The target was uS7, a protein of the small subunit of the bacterial ribosome. Its site combined a helical stretch near the C terminus with neighbouring strands and a loop. The binder was a 66-residue miniprotein of three helices. Every structure and every judgement about binding here was predicted by computation, and none was measured.

Target sequence: MPRKRVIARREVLPDPKYGSVQLAKFITILMLSGKKSLAERIIYGALGRVSEKANQDPMDVLEKALENVRPLVEVKSRRVGGATYQVPVEVRPERRSTLAMRWLVEAARKRSEKSMDLRLAGELLDAHEGKGTAVKKREDTHRMAEANKAFAHYRW

Starting binder: SEEERRRRYLRQWLELREQYRAAERRGEQGDGEEADRAAQATLDRLNELVLSMSPEDFRAVYRAAQ

Predicted structure:
């Protein structure tokens, strides 16, 4: 339960290290069981590793990685007349980043490196190069949306 | 061969497209609940087909099916 003070919806303060609202959102998505300080250690550790390996500003690597993972379209279940259909929809800009961050975290969790910061660093570096499991998820999502659109829009 | 594999994928795609069309026609004839189930099952199979193809095969089959 919140304490006696109510926190405004969608208030996301910049992260303390880089001053990035986007990174603050990424930290929130990485969180498990509300452990913000742990999520911060993981993501800052990953960015440090990324900076070392890529010999670049880690925020530039992160932005490119996110760009390569952001989907433009997705398939969404819709209910019409008591029936459910899979309909391709254009993804809104803010949701594109949210999906990209979720897919990076999910992909990182499945990696074999010894710690989560190393797993996330590996996934970010792969995504930065246009490869890895999160990028594959984006491409698969786009292909499924294209196929479903072709069936839904085919008219004689 | 690559050509043979793509022809088999294309055949599967076109069969699924016809199955989807048949389900739509059934729904127009008043059998909506069964037609909806058939349409959804067909789309699920399409998704499985798409994920089974390499990206290169998908592009070739998608283009050929247009």
């Amino acid at each position: 339960m919140p304490r006696k003070r109510v926190i405004a919806r969608r208030e996301v303060l910049p992260d303390p290290k880089y001053g990035s609202v986007q990174l603050a959102k990424f930290i929130t998505i990485l969180m498990l069981s509300g452990k913000k300080s742990l999520a911060e250690r993981i993501i800052y550790g990953a960015l440090g590793r990324v900076s070392e390996k890529a010999n670049q500003d880690p925020m530039d690597v992160l932005e490119k990685a996110l760009e390569n993972v952001r989907p433009l379209v997705e398939v969404k279940s819709r209910r019409v007349g008591g029936a459910t259909y899979q309909v391709p929809v254009e993804v809104r800009p803010e949701r594109r980043s949210t999906l990209a961050m979720r897919w990076l975290v999910e992909a990182a969790r499945k990696r074999s490196e010894k710690s989560m910061d190393l797993r996330l660093a590996g996934e970010l570096l792969d995504a930065h190069e246009g490869k890895g499991t999160a990028v594959k998820k984006r491409e698969d999502t786009h292909r499924m949306a294209e196929a479903n659109k072709a069936f839904a829009h085919y008219r004689w | 061969s690559e050509e043979e594999r793509r022809r088999r994928y294309l055949r599967q795609w076109l069969e699924l497209r016809e199955q989807y069309r048949a389900a739509e026609r059934r729904g127009e004839q008043g059998d909506g609940e069964e037609a909806d189930r058939a349409a959804q099952a067909t789309l699920d199979r399409l998704n499985e087909l798409v994920l089974s193809m390499s990206p290169e095969d998908f592009r070739a089959v998608y283009r050929a099916a247009q």

In the starting model, binder residues W13, L16, R17 and Y20 on helix 1 gathered around target F151, joined by L43 and L46 from helix 2. Further along, helices 2 and 3 met the target between D140 and N148. Each round altered the incumbent, the best design so far. All substitutions were in the binder, and residues numbered above 66 belong to the target.

## Round 1: helices 1 and 2

L16M, D44S and N47L together made binding much less likely, by the model. M16 still touched target F151, and S44 gave up only a marginal contact with Q86. L47 stayed against M144 but lacked the amide with which N47 had hydrogen-bonded to Q86 and N148. That loss was a plausible cause, though it was not tested alone. New contacts from binder Q40 to target T84 and Y85 did not compensate.

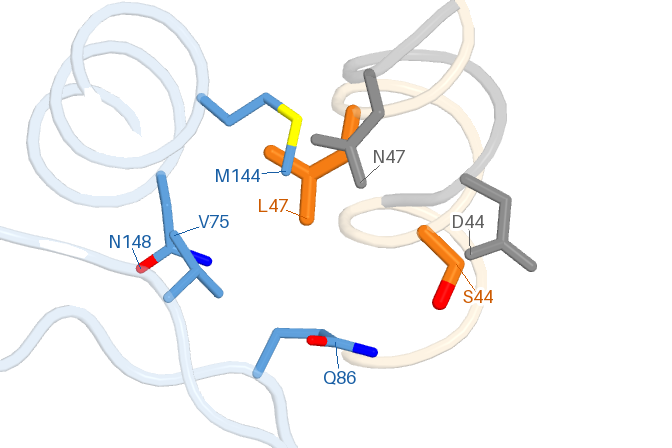
N47L and D44S near target Q86, M144 and N148, with old side chains gray, new ones orange and target residues blue. Each close-up shows one of several predicted models, with close polar atoms joined by dashes; a bond that most other predictions lack is treated as absent in the text.

## Round 2: position 20

Y20F left the predicted likelihood of binding about the same. Either ring lay against target F151, suggesting that the tyrosine hydroxyl contributed little. Binder E24 gained a salt bridge to R155 without evident benefit, and the incumbent kept Y20.

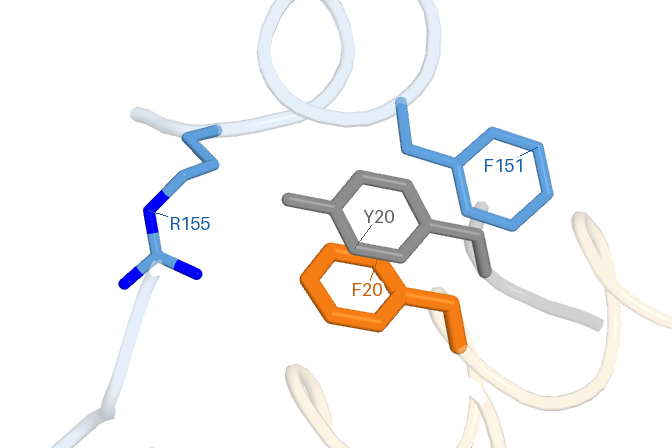
Y20F with target F151 and R155.

## Round 3: helix 3

With F58W and R59H, the model judged binding far less likely. F58 had rested against target R143 and E146, while R59 formed a salt bridge with E146. The variant could not be placed reliably on the target. Tryptophan may have been too bulky, and the shorter, mostly uncharged histidine was a poor replacement for arginine in an ion pair.

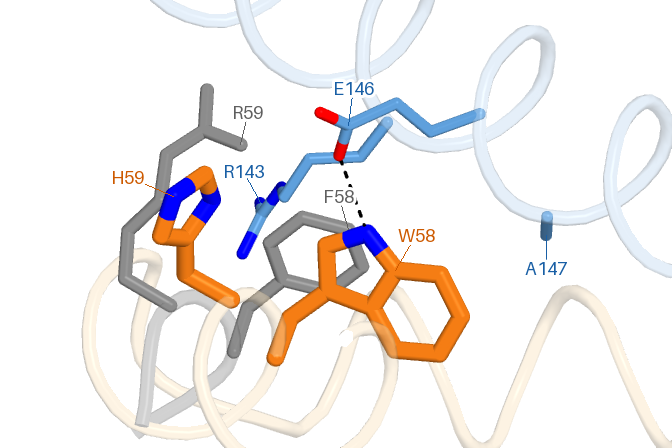
F58W and R59H with target R143, E146 and A147.

## Round 4: position 28

E28K was more likely to bind, by the model, and became the incumbent. Neither side chain at this helix 1 position touched the target consistently. Binder L46 gained a contact with N148, but the contacts did not readily explain why a charge reversal here helped.

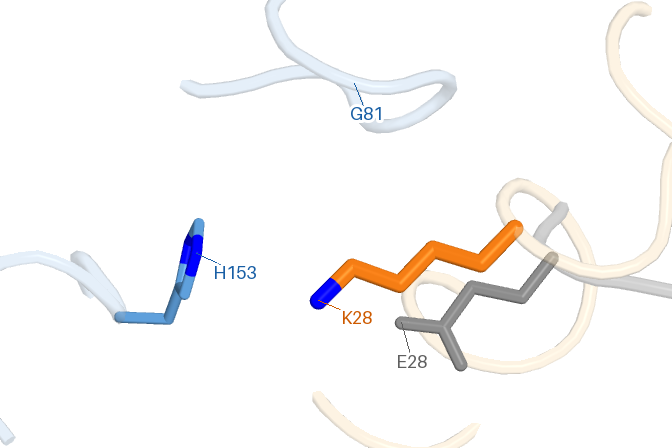
E28K with target G81 and H153, the old binder laid onto the new pose.

## Round 5: helices 2 and 3

Combining A39L, L46K and F58G sharply lowered the predicted chance of binding, and no dependable complex emerged. A39 had only grazed target T84, but L46 had nestled against A147, N148 and F151. Lysine brought charge to that largely nonpolar patch, while glycine removed the ring that met R143 and E146. Either could have been costly.

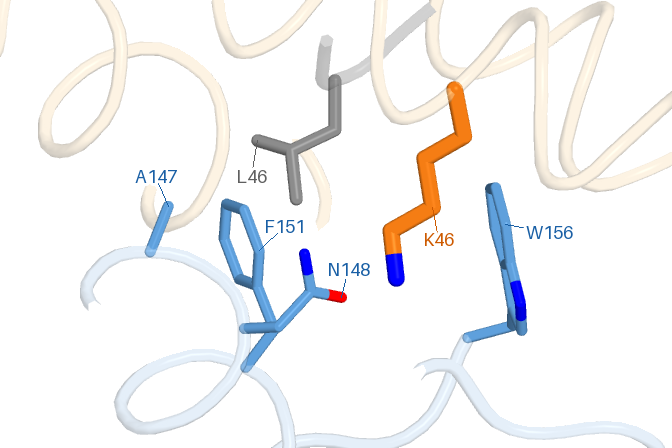
L46K with target A147, N148, F151 and W156.

## Round 6: position 16

The model rated L16I less likely to bind. Both isomers touched target F151 from helix 1, so no lost contact accounted for the decline. Isoleucine branches closer to the backbone and may have suited the helix or the available space less well.

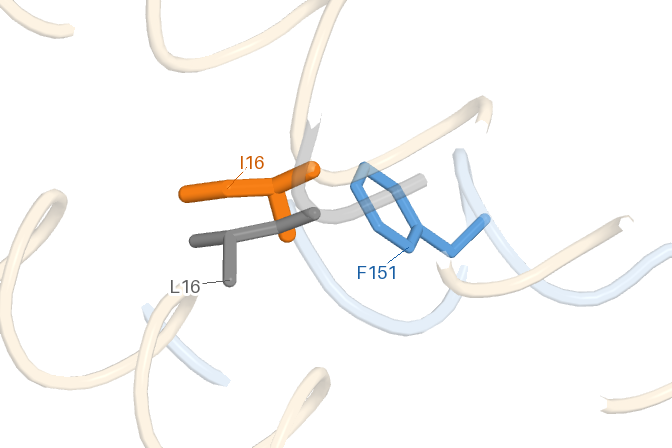
L16I beside target F151.

## Round 7: position 46

L46N alone made predicted binding far less likely. Leucine's contacts with target A147, N148 and F151 gave way to an uncertain placement of the whole binder. Asparagine is branched like leucine but polar, and burying its amide against alanine and phenylalanine was probably unfavourable.

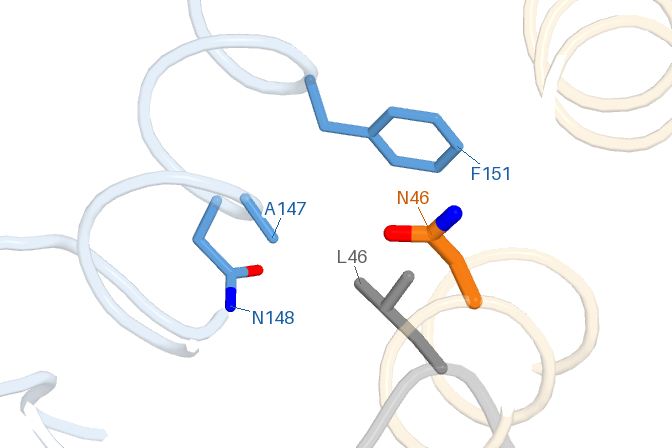
L46N with target A147, N148 and F151.

## Round 8: position 46

L46M was also much less likely to bind, by the model. Methionine reached the same target residues, A147, N148 and F151, although binder V50 lost touch with M144. Taken with L46N, this suggested that the position needed leucine's shape as well as its hydrophobicity.

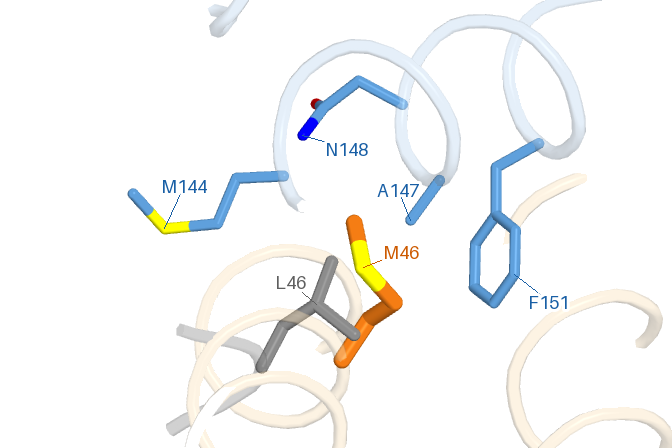
L46M with target M144, A147, N148 and F151.

## Round 9: helices 1 and 2

Y20F, K28E and T42V together reduced the modelled likelihood of binding. F20 kept target F151 and exchanged Y85 for Y154, which binder R17 and R21 also reached. V42 merely brushed F151, E28 made no lasting contact, and L46 lost N148. Undoing the helpful substitution of round 4 was a reasonable suspect, although it was not isolated here.

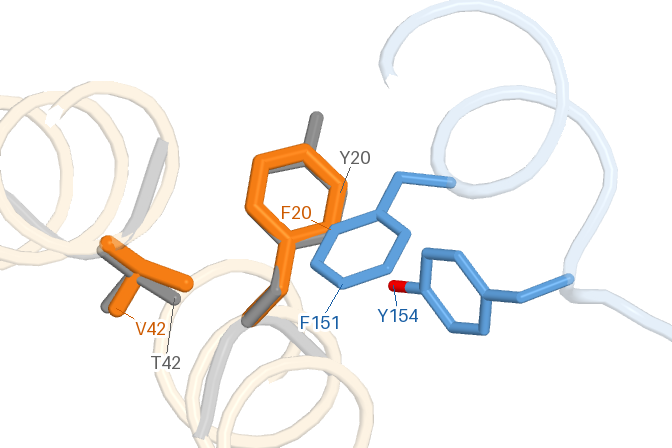
Y20F and T42V with target F151 and Y154, the old binder laid onto the new pose.

## Round 10: positions 17 and 51

Binding became far less likely in the model with R17V and L51N. R17 had lain against target F151, and L51 against D140 at the other end of the site. The variant had no trustworthy binding orientation. Valine lacked arginine's reach and asparagine lacked leucine's nonpolar surface, but their effects could not be separated.

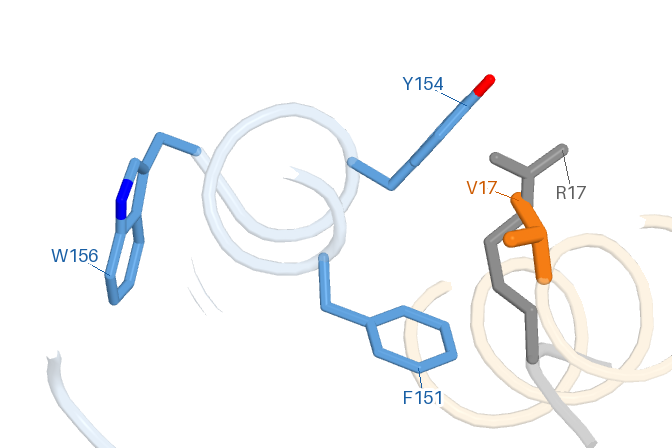
R17V with target F151, Y154 and W156.

## Round 11: positions 13 and 58

The pair W13F and F58M was predicted to be much less likely to bind. W13 had covered target A147 and F151, and F58 had met R143 and E146. Although both replacements were hydrophobic, the model could not settle on a complex. The smaller ring at 13, the flexible chain at 58, or both may have left the fit too loose.

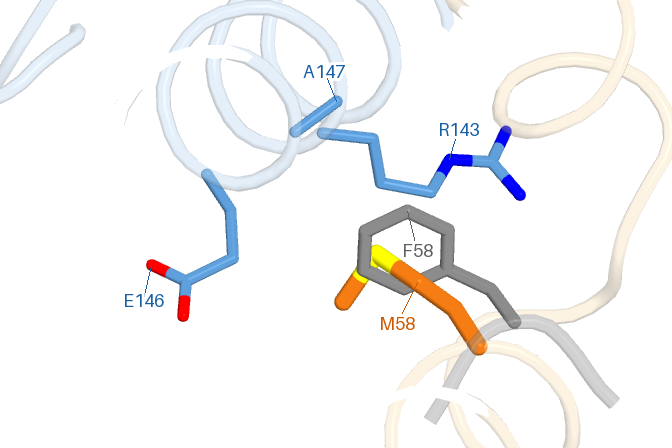
F58M with target R143, E146 and A147.

## Round 12: position 13

By the model, W13Y alone made binding far less likely. No credible arrangement replaced the one in which tryptophan spanned target A147 and F151. An aromatic ring was apparently not enough, and the broad surface of the indole probably mattered.

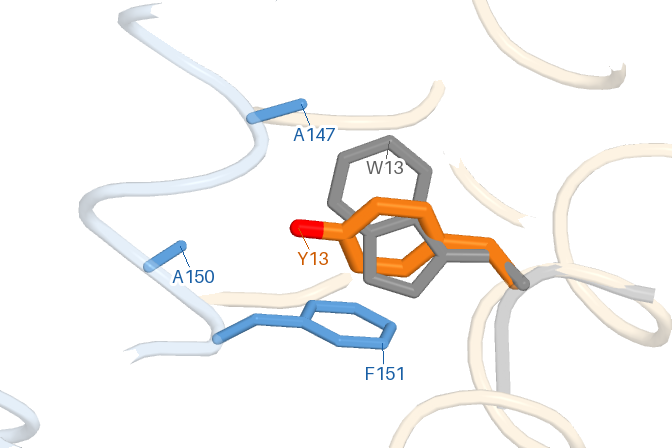
W13Y with target A147, A150 and F151.

## Round 13: position 51

L51F brought a large fall in the predicted likelihood of binding. Near the end of helix 2, leucine had touched target D140, whereas phenylalanine touched both D140 and M144. The added contact did not explain the result, though a rigid ring may have fitted this edge awkwardly.

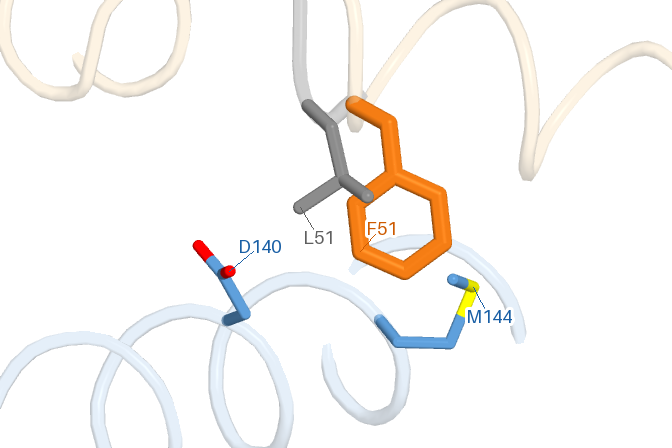
L51F with target D140 and M144.

## Round 14: helices 1 and 2

A variant carrying W13L, G27Q and G32W was far less likely to bind, by the model, and its position on the target was unresolved. Neither glycine had made steady contact, whereas W13 had covered target A147 and F151. Losing the indole fitted the lesson of round 12, although replacing the glycines could also have disturbed the turn between the helices.

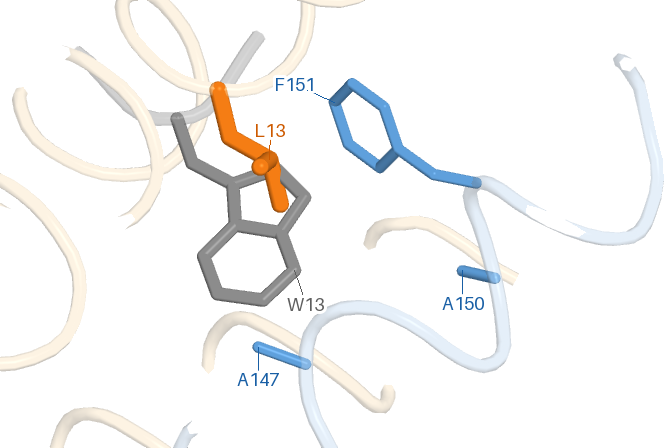
W13L with target A147, A150 and F151.

## Round 15: positions 28 and 58

K28Y with F58A left binding much less likely in the prediction, which offered no reliable complex. K28 had had no steady partner, while F58 had leaned on target R143 and E146. Alanine could hardly fill the ring's place, but round 4 had shown that position 28 also mattered, so the cause remained open.

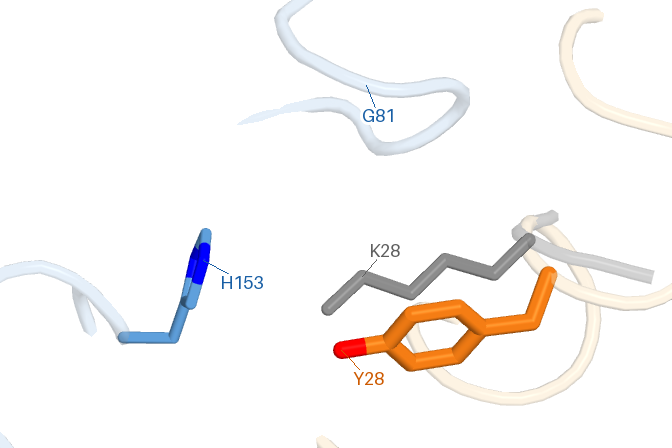
K28Y with target G81 and H153, the variant laid onto the earlier design's pose.

## Round 16: helix 2

D36E and Q40L made the design more likely to bind, by the model, and both were carried forward. In the incumbent, D36 had formed a salt bridge with target R79, and Q40 had touched T84. The longer E36 paired with R78 instead, while L40 settled against V80 and Y85, a nonpolar surface suited to leucine.

Binder R37 also reached V80, and E33 hydrogen-bonded to the backbone of G81. The contact with target N148 passed from L46 to L43. Closer engagement of the strands probably explained the gain, which belonged to the pair.

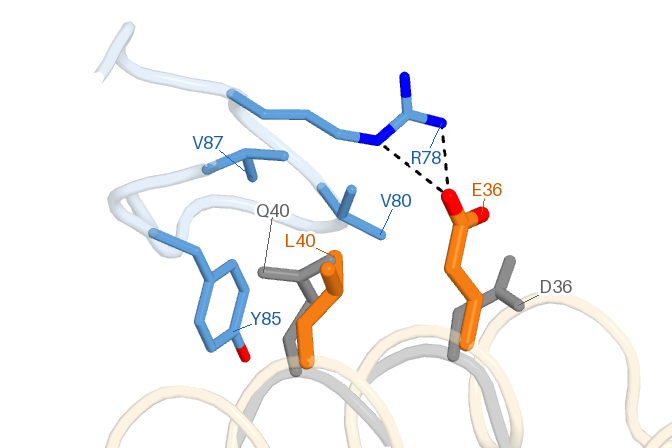
Q40L and D36E with target R78, V80, Y85 and V87, the old binder laid onto the new pose.

## Round 17: helices 1 and 2

Y20F, D44Q and E48A raised the predicted likelihood of binding and gave a new incumbent. D44 had touched target Y85. The longer Q44 kept that contact and reached Q86, hydrogen-bonding to its backbone. F20 added A152 to its contact with F151, and binder R37 gained Y85. Position 48 stayed clear of the target. The new hydrogen bond was an appealing explanation, but no variant tested D44Q alone.

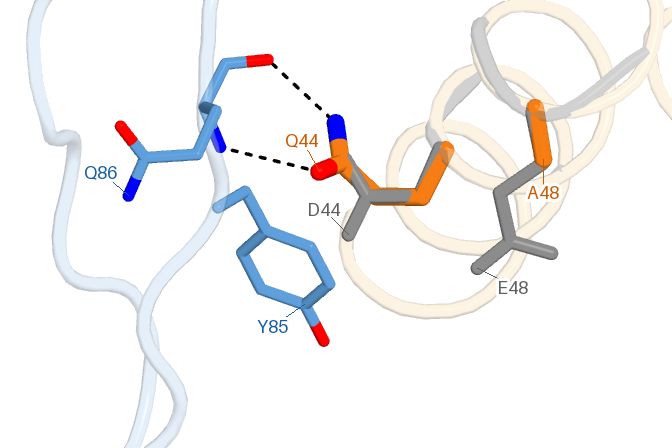
D44Q and E48A with target Y85 and Q86.

## Round 18: helix 1

The model found R17M with F20K far less likely to bind. M17 kept target F151 and added Y154, but K20 scarcely reached F151 and lost A152. The binder shifted, separating W13 from A147, L16 from F151 and E33 from G81. New links from binder E36 to R79, and from L43 and N47 to Q86, did not make up for this. Exchanging a ring for a charged chain may have unsettled the cluster around F151.

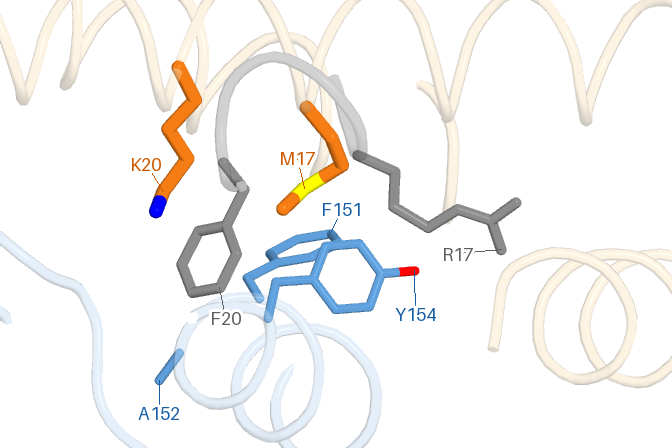
R17M and F20K with target F151, A152 and Y154.

## Round 19: positions 46 and 58

L46Y and F58A together made binding much less likely, by the model, and yielded no convincing complex. Tyrosine may have crowded the space leucine had filled against target A147 and F151, while alanine removed the ring beside R143 and E146. The incumbent was retained.

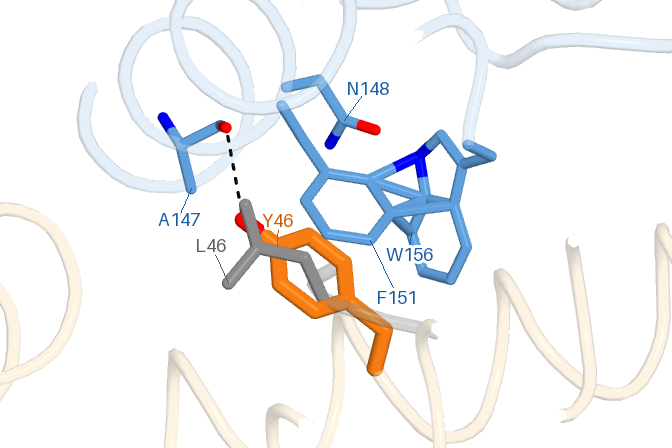
L46Y with target A147, N148, F151 and W156.

## The resulting design

The best design came from round 17 and carried Y20F, E28K, D36E, Q40L, D44Q and E48A. Its interface was predicted with confidence, and by the model it was far more likely to bind than the starting design.

Final binder: SEEERRRRYLRQWLELREQFRAAERRGKQGDGEEAERAALATLQRLNALVLSMSPEDFRAVYRAAQ

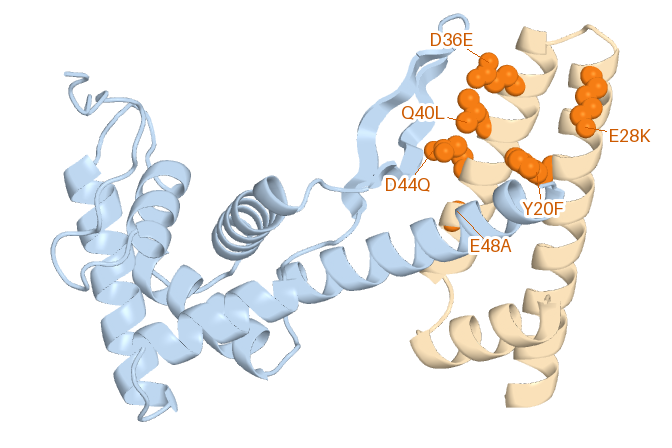
The whole final complex, with the target pale blue, the binder pale orange and side chains that differ from the start as orange spheres.

The predictions favoured enclosing target F151 with binder W13, L16, R17, L43, L46 and an aromatic ring at 20, with R21 hydrogen-bonding to nearby Y154. Further along the target helix, they favoured N47 for its hydrogen bond to N148, V50 and L51 against M144, F58 against R143 and E146, and R59 as a positive partner for E146. Every variant that replaced F58 fared far worse, though each also carried other substitutions.

At the strands and loop, the predictions favoured a combination of acidic E36 for target R78, nonpolar L40 for V80 and Y85, and polar Q44 and E33 for the backbones of Q86 and G81. They also preferred lysine to glutamate at binder position 28, without a direct contact to explain it. The changes to avoid, by the model, were a smaller side chain at 13, a polar one at 46, and even seemingly mild hydrophobic exchanges at 16, 46 and 51.